Designing a minibinder against an HPr-rel-A system PqqD family protein

How can one small protein complement a surface that mixes strand backbone, oily side chains and acidic groups? Burying hydrocarbon is generally favorable, but a polar group that gives up its water needs a new partner. This site on an HPr-rel-A system PqqD family protein from Bacteroidota poses that problem to a 93-residue minibinder.

Target sequence: MKINENLAISESGFLFNPSTGESFTVNPIGAEIIELMKEGKTEAEISEKIIKSYEVDIKTLQKDLHDFSEILRHHQLLDQYEETKN

Starting binder: MKKVRATMKIPISVKPDDTLEVSVEMEIPDDVKVEDAFVVPNFDKKDKILTVTLYDFKTEKKIGTVEIKDIDSDEIRDRIFLMSPGQVIEEIN

Structure prediction before any mutation:
């Protein structure tokens, strides 16, 4: 999955989607995850990097990362992939 | 210094209306306009502390911070990272 290339993100965690005009903030860990998504990292690569830097349970991290990705998708912050078959 | 109240909504599920509303008060420099400020929450699950920081989006400098101990929500305590749409910052004096 990839972050929408048009998404503006600051180092402080401010997010702006010019397509929708909406703004958001994320905490420092969320900002790091978004930077990794902008680099094209997979969920597995992101999980591996975060687990090394923080004391987190892997199952909790995987759940939170999935939920975070779905929230990003809902707000059109992920690079769209269009399913022609659902 | 002037006193402000920052209110933020933290999503607790994939459903966008399922949010936890958090409000904090802090003092910021008099020369910072509230419309230029944004709020960033950070939850430390180990110590159960929610840190709320305000930044000036023009300079990206920290302009105030508050720690909330004992925040009473299991969803925040279980989440590693937070996203906060729909912020409101207002002067209260």
């Amino acid at each position: 999955m990839k972050i929408n290339e048009n998404l503006a993100i600051s180092e402080s965690g401010f997010l702006f989607n010019p397509s929708t005009g909406e703004s958001f903030t994320v905490n420092p860990i969320g900002a790091e995850i978004i930077e990794l998504m902008k680099e094209g990292k997979t969920e597995a690569e992101i999980s591996e990097k975060i687990i090394k830097s923080y004391e987190v349970d892997i199952k909790t991290l995987q759940k939170d990362l999935h939920d975070f990705s779905e929230i990003l998708r809902h707000h059109q912050l992920l690079d769209q992939y269009e399913e022609t078959k659902n | 210094m002037k006193k402000v109240r920052a209110t933020m909504k933290i999503p607790i599920s994939v459903k966008p209306d399922d949010t936890l509303e958090v409000s904090v008060e802090m003092e910021i420099p008099d020369d910072v306009k509230v419309e230029d400020a944004f709020v960033v929450p950070n939850f430390d699950k180990k110590d159960k502390i929610l840190t709320v920081t305000l930044y000036d989006f023009k300079t990206e400098k920290k302009i105030g911070t508050v720690e909330i101990k004992d925040i009473d929500s299991d969803e925040i305590r279980d989440r590693i990272f937070l996203m906060s749409p729909g912020q409101v910052i207002e002067e209260i004096n």

All structures and outcomes here are computed predictions, and none has been measured. Each variant is made from the current lead, initially the starting binder, and compared with it. Mutations are always in the binder, and residues belong to the binder unless marked as the target's.

1. What does F43Y/E60Q/L82F do, given that F43 grazes target N27, E60 hydrogen-bonds to target S12, and L82 lies against target N27 and bonds to it through the backbone? The variant is inferior by the score. It has no reliable modelled placement, so its contacts cannot show which mutation is responsible.

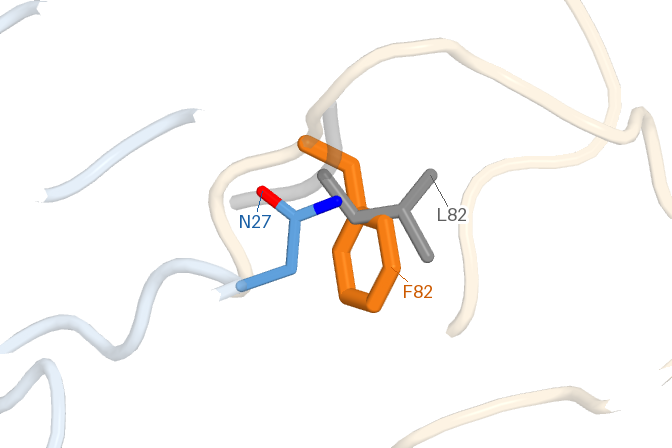
L82F beside target N27, with the old side chain in gray, the new one in orange and the target in blue. Throughout, dashed lines are the polar contacts of just the one model drawn; the description keeps to bonds found in a majority of the models.

2. F38 rests on target S12, F14 and T25, the V39 backbone bonds to target T25, and D78 skims target T60 and D64. How does F38V/V39K/D78I fare? By the score it is far inferior, and its position on the target is uncertain. Losing the broad ring at 38 may contribute, but the two charge changes could matter too.

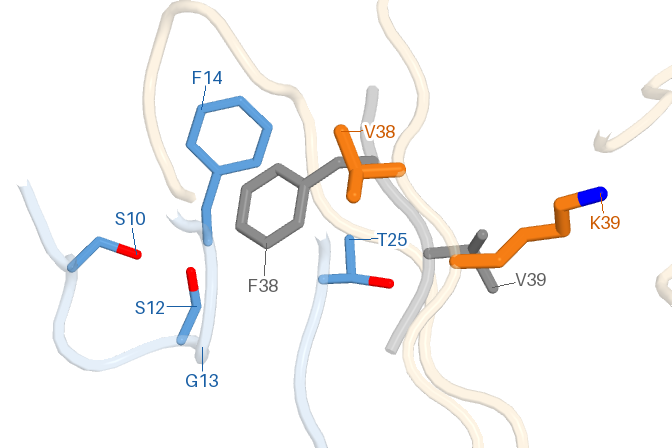
F38V and V39K near target S12, F14 and T25.

3. What follows from P11I/I80A, when P11 hardly reaches target I71, while I80 contacts target I29, V56, T60, L61 and D64 and bonds through its backbone to target N27 and D64? The score is essentially unchanged, and the starting binder stays. I11 now packs against target I71, while A80 keeps only its backbone bond to target N27. A gain may offset a loss, or both effects may be small.

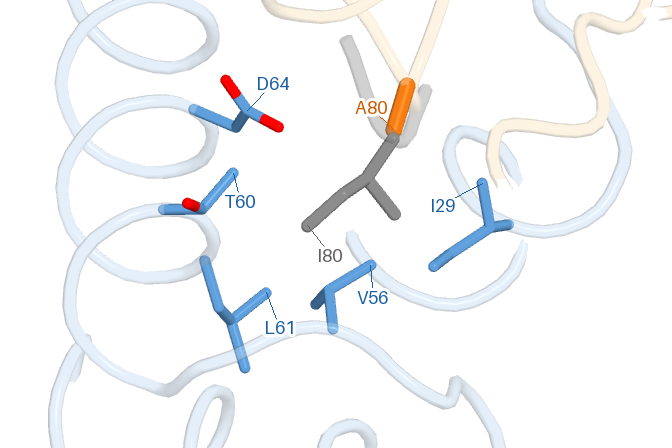
I80A among target I29, V56, T60, L61 and D64.

4. N42 bonds to target N27 and touches target P28, F81 sits among target I29, I33, L61, D64, L65 and F68, and Q87 bonds to target T25. Where does N42K/F81Y/Q87N rank? It is inferior to the current lead by the score. The model gives no trustworthy arrangement, leaving the cause unresolved.

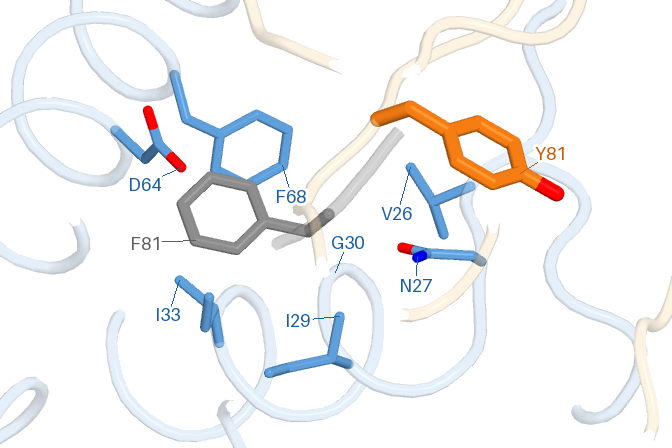
F81Y with target I29, I33, D64 and F68.

5. How does P11I/N42D compare, with P11 just brushing target I71, and N42 bonding to target N27 and touching target P28? Superior by the score, it becomes the current lead. I11 packs against target I71, and D42 keeps the asparagine's contacts. Elsewhere, R79 gains salt bridges to target D64 and D67, and the F81 backbone bonds to target D64. Added packing and charge pairing plausibly help, though neither mutation is tested alone.

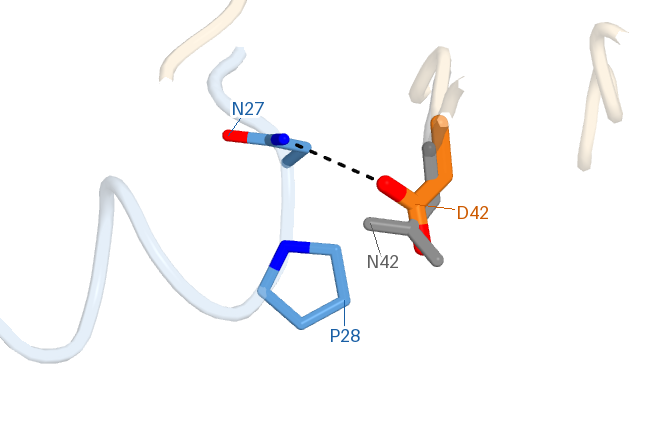
N42D beside target N27 and P28.

6. The backbones of V39 and L82 bond to target T25 and N27 respectively, and E60 bonds to target S12. What comes of V39L/E60L/L82R? The result is far inferior by the score, with no dependable model of the complex. Leucine cannot make the side-chain hydrogen bonds of E60, which is one possible cause.

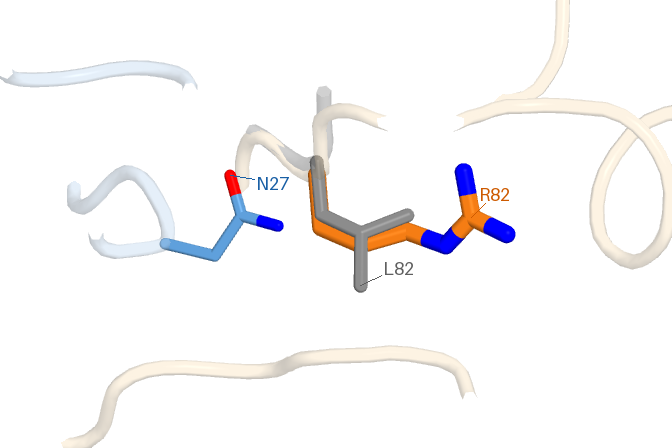
L82R next to target N27.

7. What happens with V14Y, at a loop position that rests against target D67? This single mutation is inferior by the score. Y14 makes only glancing contact with target D67, E70 and I71. The larger ring apparently fails to settle against this helix as compact valine does.

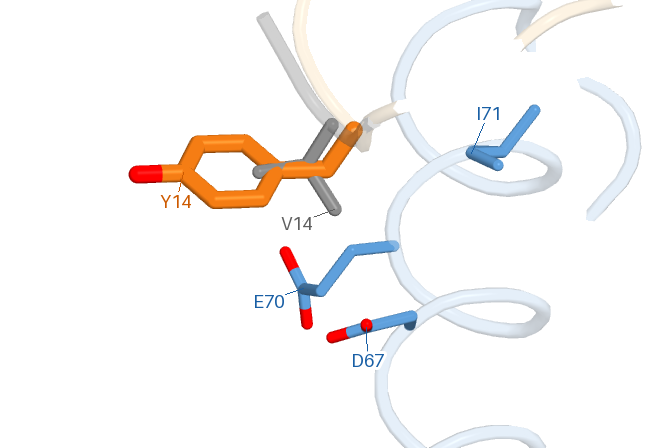
V14Y facing target D67, E70 and I71.

8. P41 lightly touches target T25, N27 and P28, while D42 bonds to target N27 and contacts target P28. What is the effect of P41L/D42Q? The score places it far below the current lead. L41 stays peripheral, Q42 retains target P28 but loses the hydrogen bond, and V40 comes away from target T25. Glutamine may be too long for that bond, or removing proline may shift the strand.

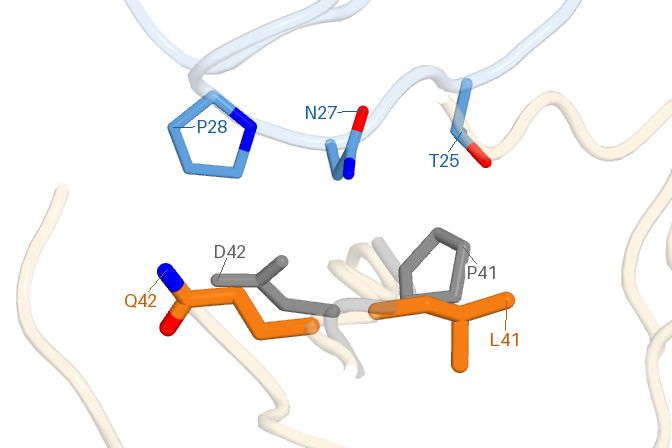
D42Q and P41L near target T25, N27 and P28.

9. F81 contacts target I29, I33, L61, D64, L65 and F68, L82 pairs backbones with target N27, and M83 contacts target F24, V26, F68, L72 and H75. How does F81Y/L82Q/M83I perform? It is superior by the score, and all three mutations are carried forward. Y81 lies against target D64, F68 and I71, Q82 adds a side-chain hydrogen bond to target N27, and I83 covers target F24, V26 and F68. The R79 salt bridges and some packing disappear, so the contacts explain the gain only partly. The new amide bond to target N27 may help, but no mutation is isolated. F81Y also appears in variant 4, a reminder that a combination's outcome is no verdict on each member.

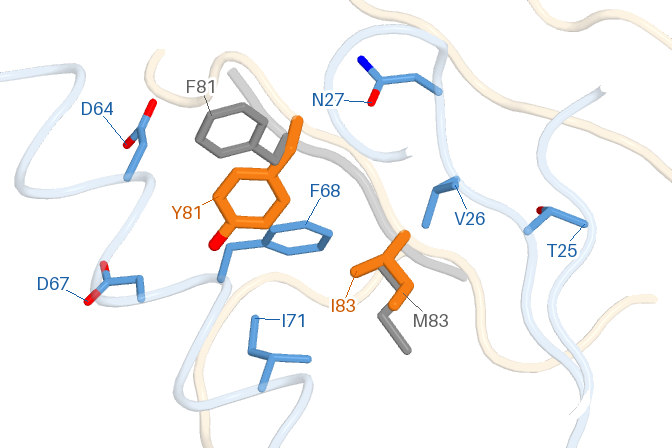
F81Y and M83I with target V26, D64, F68 and I71.

10. In the current lead, V14 sits against target E70 and I71. What does V14Y do here? It proves far inferior by the score. Y14 merely skims target D67, E70 and I71, and although I83 gains target I71, D42 loses target P28. Setbacks in two backgrounds suggest that tyrosine fits this position poorly.

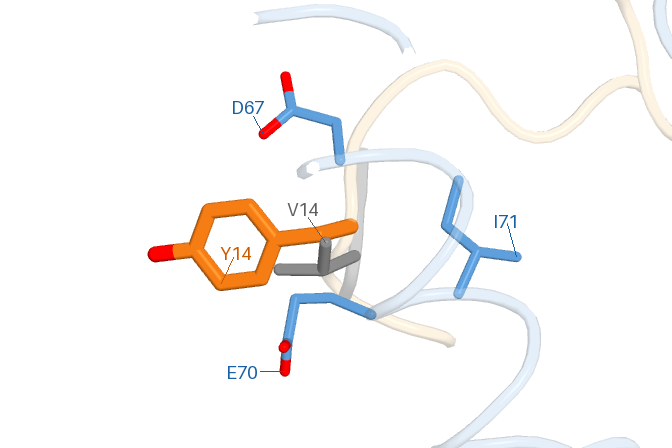
V14Y alongside target D67, E70 and I71.

11. P85 lies in a strand, against target F24. What does P85Q bring? By the score the variant is superior, and it becomes the current lead. Q85 still touches target F24, while I11 gains target F24, V14 reaches target H74, and the S84 side chain bonds to target T25. Proline restricts backbone geometry, so replacing it probably lets the strand and its neighbors settle more favorably.

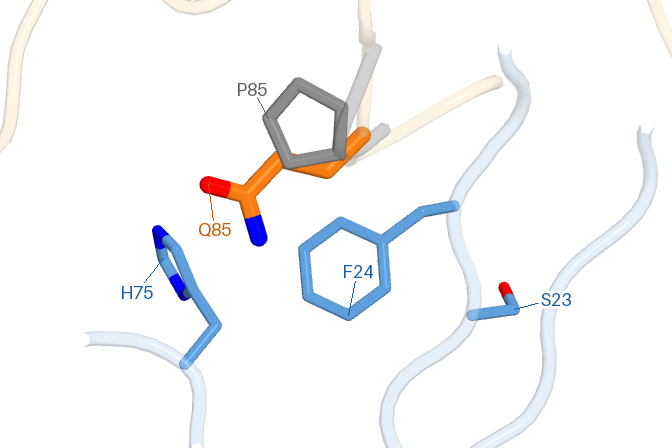
P85Q near target S23, F24 and H75.

12. How does F38M fare, where the ring spans target S12, F14 and T25? Methionine is inferior by the score. M38 keeps target S12 and F14 but not T25, and the E60 backbone loses its bond to target S12. An R79 salt bridge to target D67 and a Y81 bond to the backbone of target F68 do not compensate. A flat, rigid ring likely covers this patch better than a flexible chain.

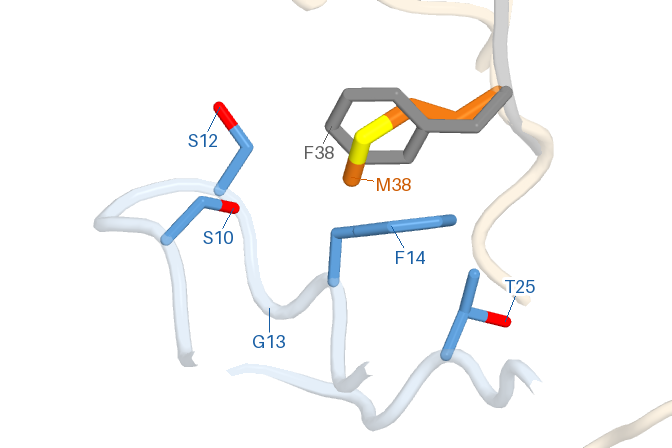
F38M beside target S12, F14 and T25.

13. E60 hydrogen-bonds to target S12 and the backbone of target E11, D78 grazes target D64, and Q82 bonds to target N27. Where does E60W/D78N/Q82N land? It comes out inferior by the score. N82 preserves the glutamine's contacts and N78 remains marginal, but W60 trades hydrogen bonds for packing against target S10. F38 loses target T25, while I80 gains target L61. The lost bonds may outweigh any relief from repulsion between E60 and target E11.

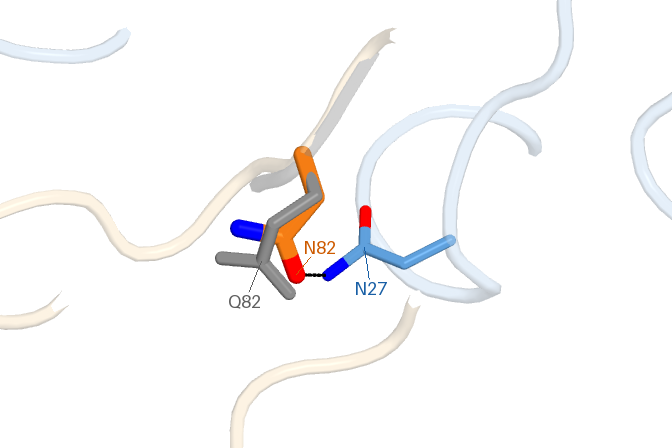
Q82N next to target N27.

14. What results from Q82N/S84I, when Q82 and S84 use both backbone and side chain to bond to target N27 and T25 respectively? This pair is far inferior by the score. N82 keeps its bonds, and I84 retains backbone pairing but replaces the hydroxyl's bond with packing against target T25. G86 gains backbone pairing with target S23, yet V14 loses target H74 and the E60 backbone loses target S12. The missing hydroxyl is a plausible cause, although Q82N cannot be cleared.

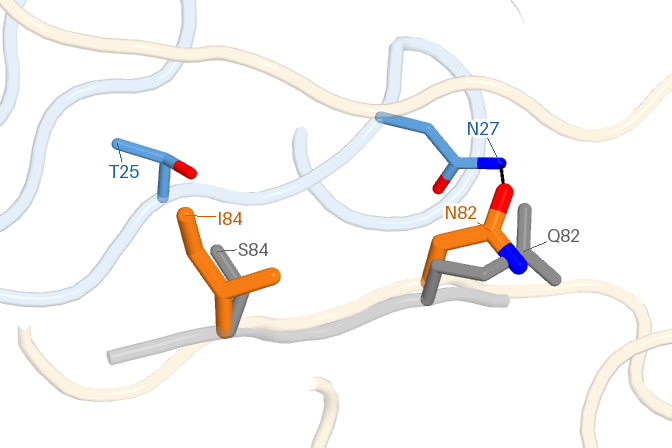
Q82N and S84I with target T25 and N27.

15. F38 covers target S12, F14 and T25, and E60 bonds to the target loop at E11 and S12. How does F38L/E60I compare? The score rates it inferior. L38 reaches only target F14, and I60 rests on target I9 without hydrogen bonds. Reduced coverage and lost polar pairing could both contribute.

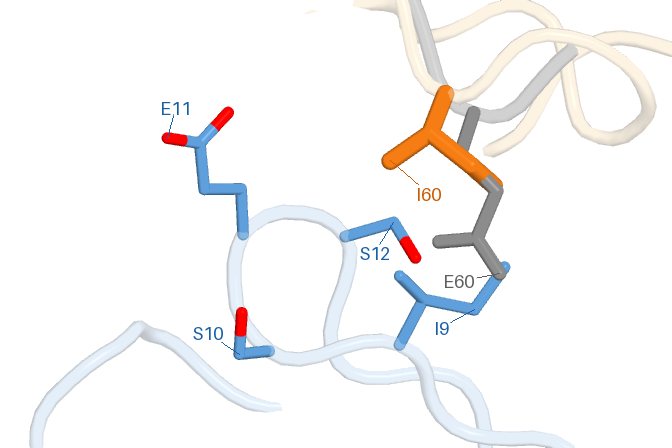
E60I near target I9, S10, E11 and S12.

16. What does F38M/R79L/Y81W do, with F38 on target S12, F14 and T25, R79 on target D64, and Y81 on target D64, F68 and I71? It is far inferior by the score. W81 adds target D67 and a bond to the backbone of target D64, but M38 loses target T25 and L79 scarcely meets target D64. V14 shifts from target E70 and H74 toward target D67, and D42 loses target P28. The bulky indole may displace the binder, and removing a positive charge near acids may add to the cost of F38M.

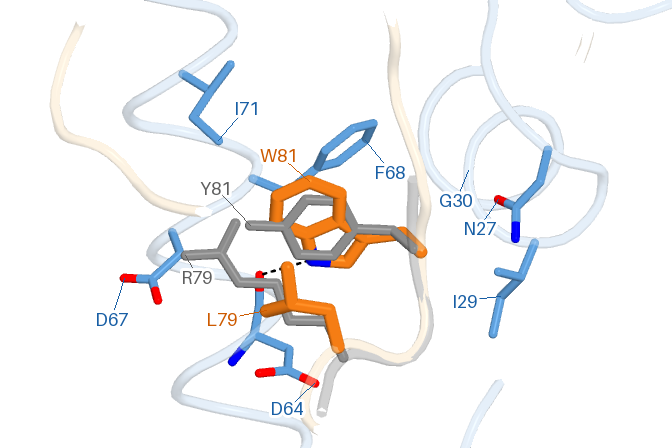
Y81W and R79L with target D64, D67, F68 and I71.

17. With F38 against target S12, F14 and T25 and R79 against target D64, what follows from F38L/R79Q? By the score, the variant is far inferior. L38 holds only target F14, and Q79 just brushes target D64. V14 exchanges target I71 and H74 for target D67, and the E60 backbone loses target S12. Both variants that replace R79 fall steeply, hinting that its charge is useful, but both also change F38.

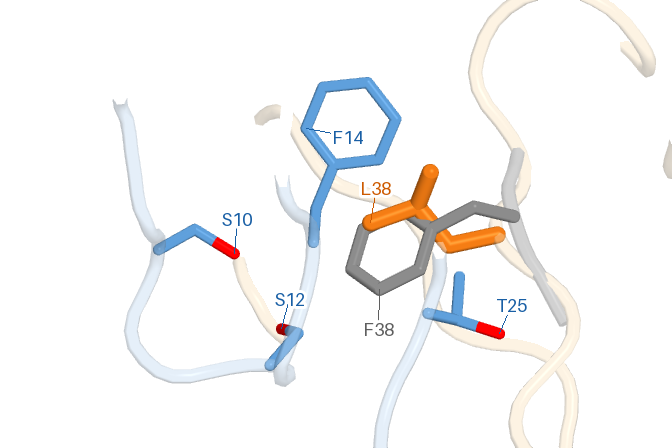
F38L beside target S10, S12, F14 and T25.

18. F38 contacts target S12, F14 and T25, Y55 leans on target S12, and E60 bonds to target E11 and S12. How does F38W/Y55Q/E60Q rank? It is far inferior to the current lead by the score. W38 keeps target F14 and T25 but loses target S12, which Q55 hardly reaches. Q60 touches target E11 and bonds to target S12, without the glutamate's bonds to the target backbone. A looser fit around this loop is the likely reason.

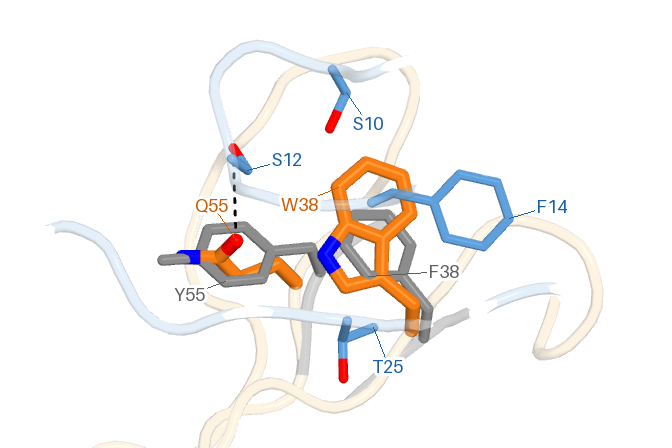
F38W and Y55Q near target S10, S12, F14 and T25.

The best design overall is variant 11, which carries P11I/N42D/F81Y/L82Q/M83I/P85Q. It is far superior to the starting binder by the score, and its interface is predicted with confidence.

Final binder: MKKVRATMKIIISVKPDDTLEVSVEMEIPDDVKVEDAFVVPDFDKKDKILTVTLYDFKTEKKIGTVEIKDIDSDEIRDRIYQISQGQVIEEIN

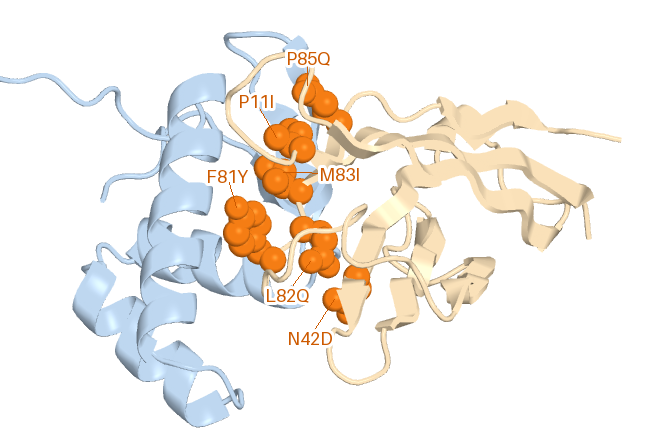
The whole final complex, with the target in pale blue, the binder in pale orange and side chains that differ from the start as orange spheres.

What does this target want from a binder? The predictions favor backbone hydrogen bonds to target T25 and N27, supplied by V39, I80, Q82 and S84 and reinforced by polar side chains: aspartate at 42, glutamine at 82 and serine at 84. At 85, glutamine is favored over proline, the only gain traced to a single mutation.

Around these bonds, the models favor branched hydrocarbon at 11 and 83 against target F24 and I71, compact valine at 14, and tyrosine at 81 against target F68. I80 touches target I29 and V56, though the need for its side chain is unproven. Near target S12 and F14, the preferred set is phenylalanine at 38, tyrosine at 55 and a hydrogen-bonding glutamate at 60.

The clearest things to avoid are tyrosine at 14 and methionine at 38, each of which weakens predicted binding alone. With less certainty, because the evidence comes from combinations, the predictions also disfavor other replacements of F38, longer side chains at 42, isoleucine at 84, and the removal of E60 or R79.